Scientist: A glutamate sits beside leucine and isoleucine side chains on a helical face of spectrin beta chain from Rhabditida. That face is the site for a nanobody binder, with both chains numbered sequentially rather than by an antibody scheme.

The target sequence is MMRRWEDRWEYLQLTRSMRLGDTSDLFRFMIMVRDLLLWMNEVKREMTSQERPKDVSGVELLMNNHQSLKAEIDAREENFNACISLGRDLLNRKHYASSEIEKKLIKLTTERAEMMRRWEDRWEYLQLSEFLIIRNFERTTSQLTEWQ

The starting nanobody is QVQLVESGGGLVQAGGSLRLACIASGRTSDIFIMAWFRQAPGKEREFVAAIGGSGDITYYGESVKGRFTISRDNAKNTVYLQMNRLKPEDTAVYFCAARGFTPGSVYRSSAYEFWGQGTQVTVSS

Predicted starting complex, target first:
Amino acid sequence: MMRRWEDRWEYLQLTRSMRLGDTSDLFRFMIMVRDLLLWMNEVKREMTSQERPKDVSGVELLMNNHQSLKAEIDAREENFNACISLGRDLLNRKHYASSEIEKKLIKLTTERAEMMRRWEDRWEYLQLSEFLIIRNFERTTSQLTEWQ
Amino acid sequence: QVQLVESGGGLVQAGGSLRLACIASGRTSDIFIMAWFRQAPGKEREFVAAIGGSGDITYYGESVKGRFTISRDNAKNTVYLQMNRLKPEDTAVYFCAARGFTPGSVYRSSAYEFWGQGTQVTVSS
Repeated sequence: MMRRWEDRWEYLQLTRSMRLGDTSDLFRFMIMVRDLLLWMNEVKREMTSQERPKDVSGVELLMNNHQSLKAEIDAREENFNACISLGRDLLNRKHYASSEIEKKLIKLTTERAEMMRRWEDRWEYLQLSEFLIIRNFERTTSQLTEWQ
Repeated sequence: QVQLVESGGGLVQAGGSLRLACIASGRTSDIFIMAWFRQAPGKEREFVAAIGGSGDITYYGESVKGRFTISRDNAKNTVYLQMNRLKPEDTAVYFCAARGFTPGSVYRSSAYEFWGQGTQVTVSS
């Protein structure tokens, strides 16, 4: 009797898992959301590294890496838009998980905006750092040439 | 094209209550999130509350949490803000705002595409 209930429990878990798998659009949406949120967390972590440039070559390297990060972000825009479109489509069908889908859509749009804000803030920091480093280098060079 | 019209503002004594309403019209299918912001004289616009399309997901500013309740009646395309235990610090013009699915923080006014004209709430001590 107990083993039959445990076998039924495993069958119910498989059936529940297959229903989620058989609801392919919802499953695909949840995977896309998870992957995008994980990736955005990685990008945000990279932008908080606090690495400080020491010279012109150092700040230019950091700026180039930051622009490469922007290119990576832009390359994922189609994935983001596809995820949003799928979520909207699921909501329009009045899907039974509509509250959870809404929550994920709000999270996605909020986290992407926060990621871009951090990118912009760091870009401004690097631009100011480059300006100050170049100005300091030019002043030092001018002082050396004055002895000529 | 979306139009938002606020109502329910007025003068109330501290400790009192008011209920604001915001009626959306036009292309309401473009709306995903609706929100309330407020602006006191000489201050920046402050996030008050937001609500998702189904009405199940809500967000509150820290200064109003526990006192204000946002709700939504989708049959009437109307969002409400029930304001309880009002304080003089709640005195402001209250704006209804709405947005679609473009990236943006729920909490930031720059994320909202459509705005009402505002309704004055004055809380006397």

How do they meet?

Colleague: The structures are computed, and every effect on binding is a prediction from the modelled interface, not a measurement. That glutamate, the target's Glu102, hydrogen-bonds to Ser54 in the binder's CDR2 loop. The binder's Phe32, Ile33, Ile57 and Tyr59 gather around the target's Ile106, while CDR3 reaches toward the target's Arg88, Thr109 and Arg112. This design is our reference until a variant outranks it.

Scientist: What does Phe101→Leu do in CDR3?

Colleague: It ranks about level, so the reference stays. Leucine covers the same target residues as phenylalanine, Ile84, Arg88 and Leu105, suggesting that this patch does not require an aromatic ring. The binder's Gly53 also gains a backbone hydrogen bond to the target's Glu102.

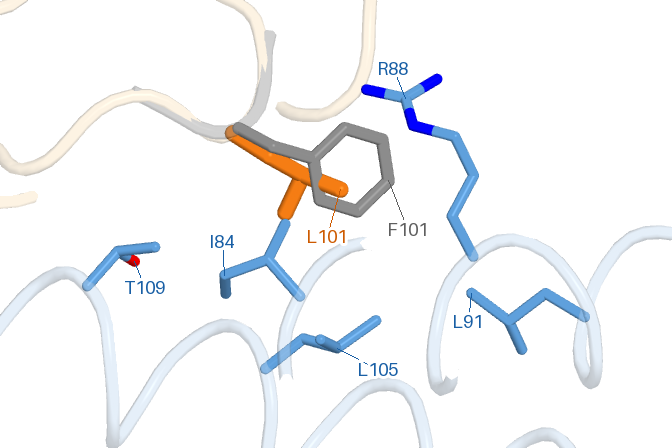
Phe101→Leu near the target's Ile84, Arg88 and Leu105, with the old side chain gray, the new one orange and target residues blue. Each close-up shows one of several predicted models, with close polar atoms joined by dashes; the description keeps to bonds found in a majority of the models.

Scientist: And Phe32→Ile, in CDR1?

Colleague: That is a large predicted loss. Phenylalanine rests against the target's Glu102, Leu105 and Ile106, whereas the isoleucine variant has no reliable placement on the target. A shorter, branched side chain may fit poorly here despite being hydrophobic.

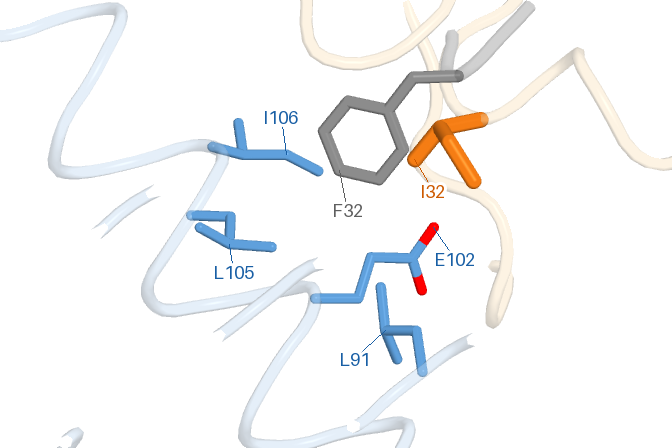
Phe32→Ile beside the target's Glu102, Leu105 and Ile106.

Scientist: How does Asp56→Tyr + Gly104→Asn fare?

Colleague: It scores far below the reference, with no dependable pose. In the reference, Asp56 in CDR2 grazes the target's Ser99, and Gly104 in CDR3 makes a backbone-to-backbone hydrogen bond with the target's Thr109. Added bulk might obstruct that close approach, but either change could be responsible.

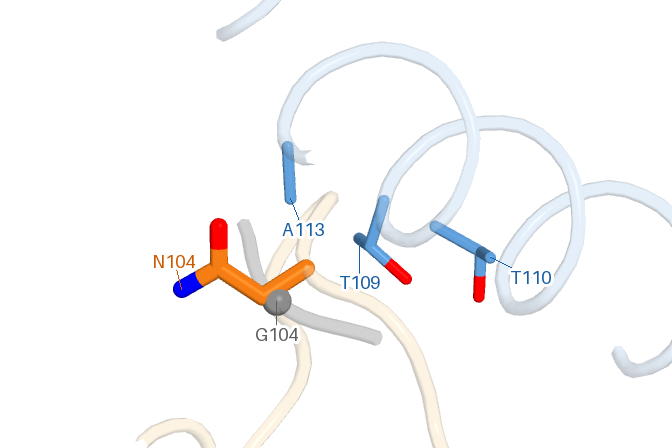
Gly104→Asn near the target's Thr109, Thr110 and Ala113, with the variant laid onto the earlier design's pose.

Scientist: What about Gly53→Ala in CDR2?

Colleague: The ranking hardly moves, and the reference stands. Both residues only brush the target's Glu102, so there seems to be room for a methyl group but little for it to do.

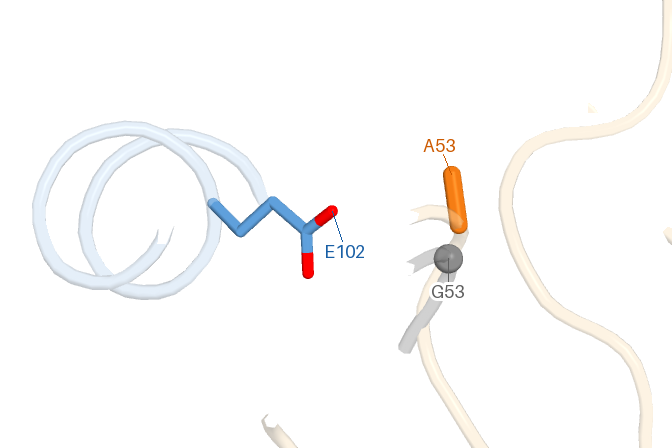
Gly53→Ala next to the target's Glu102.

Scientist: What happens with Phe32→Val?

Colleague: It underperforms badly in silico. The ring that lay against the target's Glu102, Leu105 and Ile106 is gone, and the complex becomes uncertain. Valine, like isoleucine, branches close to the backbone, and neither appears able to replace phenylalanine in this design.

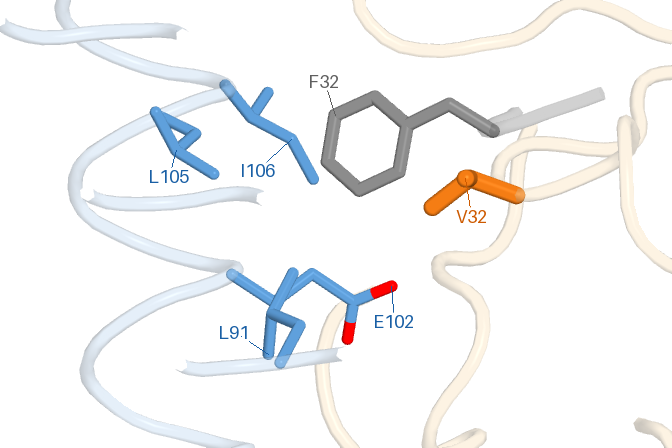
Phe32→Val beside the target's Glu102, Leu105 and Ile106.

Scientist: And Pro103→Arg in CDR3?

Colleague: It ranks far lower. Proline nestles against the target's Phe80 and Arg112, while the arginine variant finds no convincing binding position. A long, positively charged side chain may be unwelcome beside a nonpolar ring and another arginine.

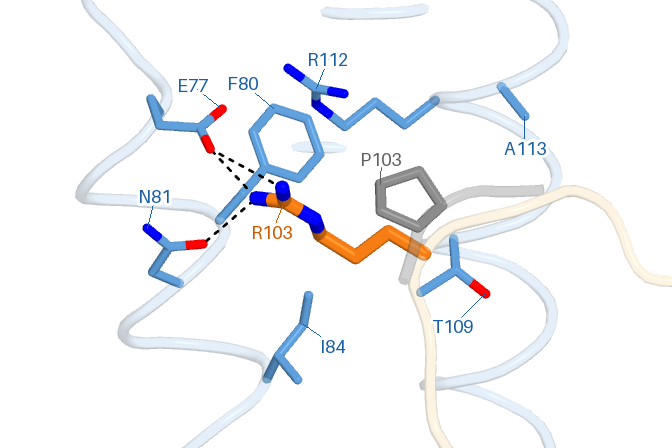
Pro103→Arg among target residues including Phe80, Ile84, Thr109 and Arg112.

Scientist: Where does Phe101→Tyr land?

Colleague: It outperforms the reference in silico and takes its place. Tyrosine keeps the ring's contacts with the target's Ile84, Arg88 and Leu105. The additions lie elsewhere: the binder's Ser29 backbone hydrogen-bonds to that arginine, its Asp30 forms a salt bridge with it, and its Gly53 backbone bonds to the target's Glu102. The hydroxyl may suit the patch's polar edge, though it shows no hydrogen bond of its own.

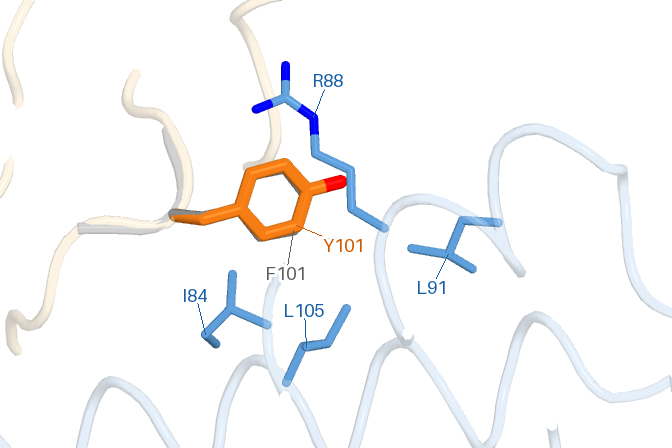
Phe101→Tyr against the target's Ile84, Arg88, Leu91 and Leu105.

Scientist: With tyrosine in place, what does Pro103→Ile do?

Colleague: It brings a large predicted gain and becomes the reference. Proline touches the target's Phe80, Arg112 and Ala113; isoleucine gives up Phe80 but adds Ile84 and Thr109. Its hydrocarbon side chain plausibly fills this surface better, without bringing a charge.

The neighbors adjust too. The binder's Asp56 hydrogen-bonds to the target's Ser99, which the binder's Ile57 now touches, and Tyr101 trades the target's Ile84 for Leu91. The new CDR1 bonds to the target's Arg88 disappear, so they seem dispensable.

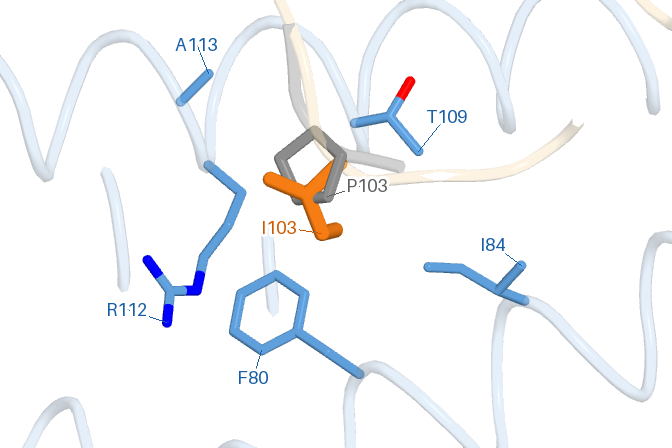
Pro103→Ile among the target's Phe80, Ile84, Thr109, Arg112 and Ala113.

Scientist: How about Tyr101→Gln?

Colleague: That scores far below the new reference, and no trustworthy pose emerges. Tyrosine lies across the target's Arg88, Leu91 and Leu105. A flexible, polar amide is probably poor cover for those leucines.

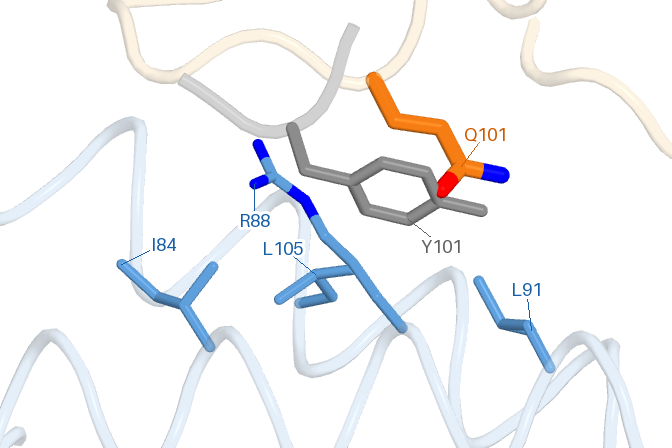
Tyr101→Gln near the target's Arg88, Leu91 and Leu105.

Scientist: And Tyr101→Pro?

Colleague: The predicted loss is large, with the binder's position left unresolved. Proline is nonpolar, but probably too short to span the target's Arg88, Leu91 and Leu105 as tyrosine does. It also restricts the backbone, which could distort CDR3.

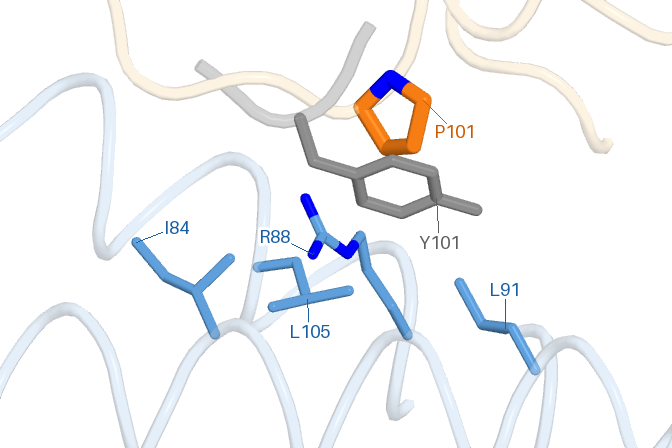
Tyr101→Pro near the target's Arg88, Leu91 and Leu105.

Scientist: What comes of Gly53→His?

Colleague: It is essentially a tie, so glycine stays. Its backbone hydrogen bond to the target's Glu102 gives way to a glancing touch from histidine. Together with the alanine result, that suggests a tolerant position whose bond contributes little.

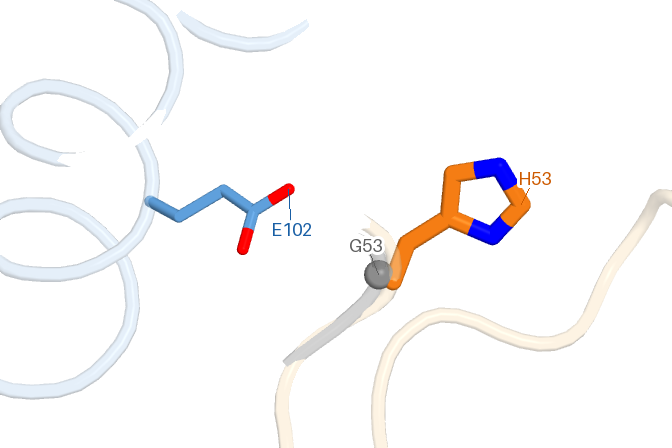
Gly53→His next to the target's Glu102.

Scientist: What does Tyr101→Asn give?

Colleague: It ranks lower than the reference. Asparagine still touches the target's Arg88 and makes a backbone hydrogen bond to it, but leaves Leu91 and Leu105. The binder's Phe32 also loses the target's Leu105, and its Ile103 loses Thr109, although its Arg108 gains the target's Arg117. Those additions apparently cannot replace the nonpolar packing. The contacts do not explain why asparagine suffers less than glutamine.

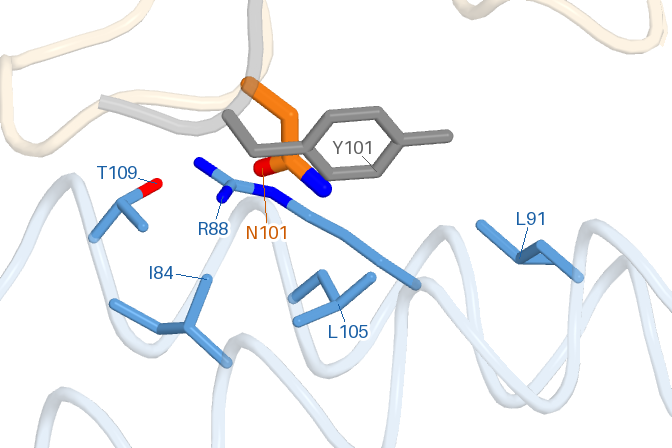
Tyr101→Asn near the target's Arg88, Leu91, Leu105 and Thr109.

Scientist: How does Phe32→Pro + Ser105→Ala compare?

Colleague: This variant scores above the reference and replaces it, so both changes carry forward. Proline only skims the target's Glu102, giving up phenylalanine's packing there and on Leu105 and Ile106. In CDR3, serine's faint contacts with the target's Thr110 and Ala113 give way to alanine resting on Glu114.

The binder's Tyr101 now lies against the target's Glu102 and hydrogen-bonds to it, while Ser54 loses its backbone bond to that glutamate. The binder's Tyr107 gains a hydrogen bond to the target's Glu114. Tyrosine may be taking over space the phenylalanine vacates, but neither change can be credited alone. The isoleucine and valine results at binder position 32 come from a different background, so they do not make phenylalanine a universal requirement.

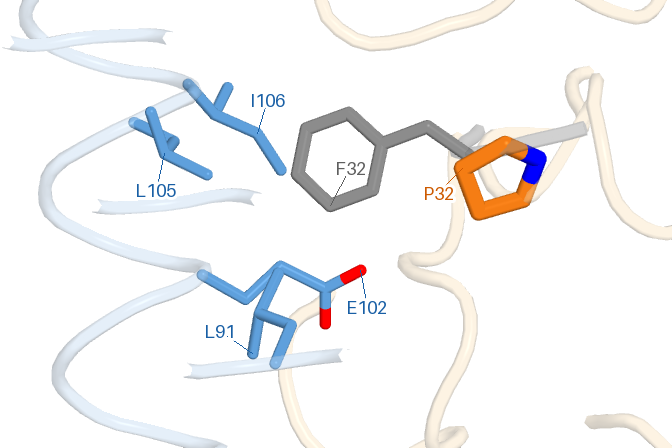
Phe32→Pro beside the target's Glu102, Leu105 and Ile106.

Scientist: What about Ile57→Val in CDR2?

Colleague: There is no clear difference in rank, and isoleucine stays. Valine keeps the contact with the target's Lys103 and adds Ser99, while the binder's Arg108 settles against the target's Glu114. Either branched side chain seems adequate here.

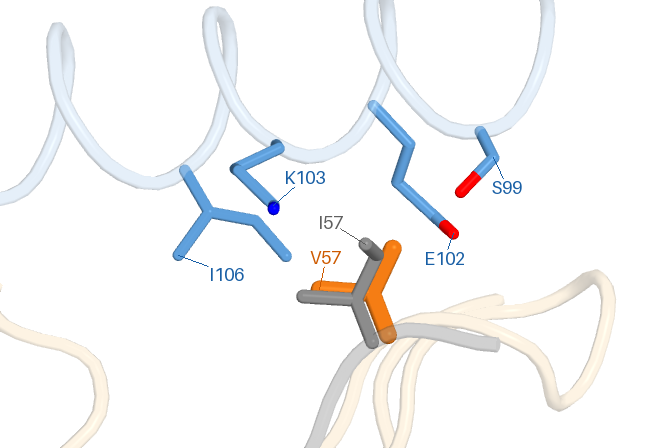
Ile57→Val near the target's Ser99, Glu102, Lys103 and Ile106.

Scientist: And Tyr101→Pro in this background?

Colleague: Again it underperforms heavily in silico, without a credible pose. Tyrosine now combines packing on the target's Arg88, Leu91, Glu102 and Leu105 with a hydrogen bond to the glutamate. Proline has neither the reach nor the hydroxyl, which probably matters in that role.

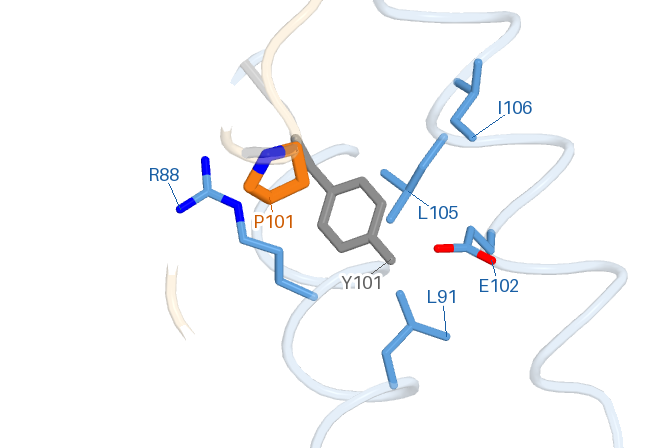
Tyr101→Pro near the target's Arg88, Leu91, Glu102 and Leu105, with the variant laid onto the earlier design's pose.

Scientist: Does Ala111→Ser in CDR3 make a difference?

Colleague: It scores about the same, leaving the reference in place. Neither residue has a lasting contact with the target. The binder's Ile103 slips off the target's Thr109, with no evident cost.

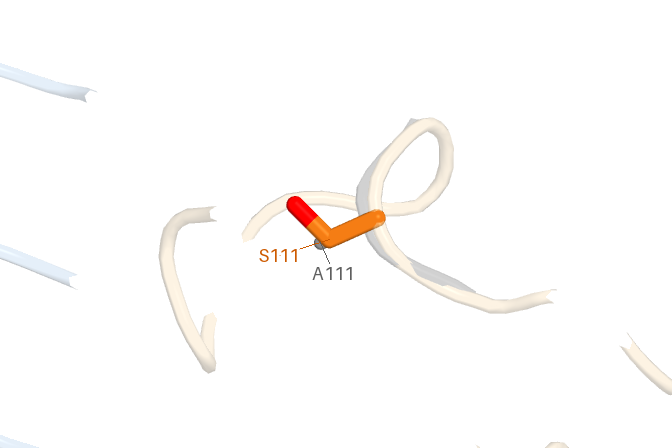
Ala111→Ser, with no target residue close enough to be drawn.

Scientist: What happens with Pro32→Phe + Asp56→Arg?

Colleague: It ranks far lower. The binder moves, and phenylalanine lands on the target's Glu120, Trp123 and Glu124, away from the Glu102 that proline skims. Aspartate's packing and hydrogen bond with the target's Ser99 are replaced by arginine grazing Asp121. The binder's Gly53 and Tyr101 both lose their bonds to the target's Glu102. Earlier references accommodate phenylalanine, which makes the charge reversal a suspect, but this variant cannot separate the changes.

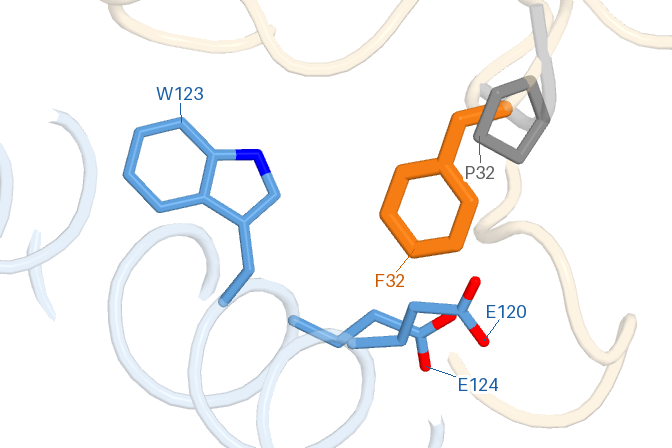
Pro32→Phe near the target's Glu120, Trp123 and Glu124, with the old binder laid onto the new pose.

Scientist: Which design comes out best overall?

Colleague: The one carrying Phe32→Pro + Phe101→Tyr + Pro103→Ile + Ser105→Ala. It ranks far above the start, and its interface is predicted with confidence.

Its sequence is QVQLVESGGGLVQAGGSLRLACIASGRTSDIPIMAWFRQAPGKEREFVAAIGGSGDITYYGESVKGRFTISRDNAKNTVYLQMNRLKPEDTAVYFCAARGYTIGAVYRSSAYEFWGQGTQVTVSS

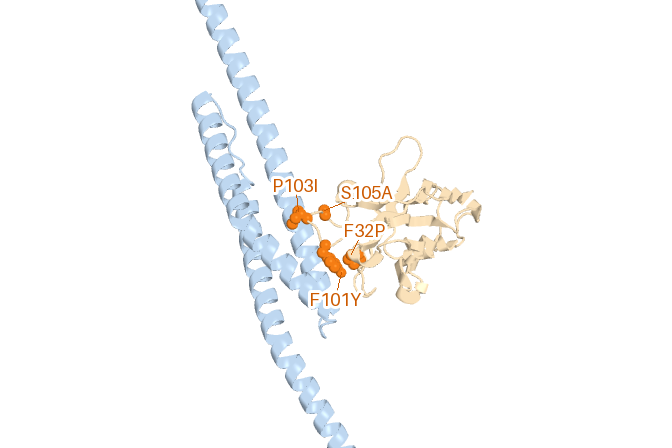
The whole final complex, with the target pale blue, the binder pale orange and side chains that differ from the start as orange spheres.

Scientist: So what does this target want from a binder?

Colleague: The predictions favor substantial, uncharged packing from CDR3. At binder position 101 they prefer tyrosine, covering the target's Arg88, Leu91 and Leu105 and bonding to Glu102. At binder position 103 they prefer isoleucine, against the target's Thr109, Arg112 and Ala113. Proline at binder position 32 and alanine at 105 are favored as a pair.

Around that core, the best model has the binder's Ile33, Tyr59 and Val106 covering the target's Ile106. Binder Ser54 and Asp56 hydrogen-bond to target Glu102 and Ser99 respectively, Gly104 meets the target's Thr109 backbone, and Tyr107 and Arg108 engage the target's Glu114. None of those binder residues is tested alone. Binder positions 53, 57 and 111 tolerate the changes tried, without gaining from them.

The predictions disfavor amides or proline at binder position 101, arginine at 103 and, in the starting design, isoleucine or valine at 32. Bulky replacements for the binder's Asp56 and Gly104 also call for caution, though that evidence comes only from paired changes.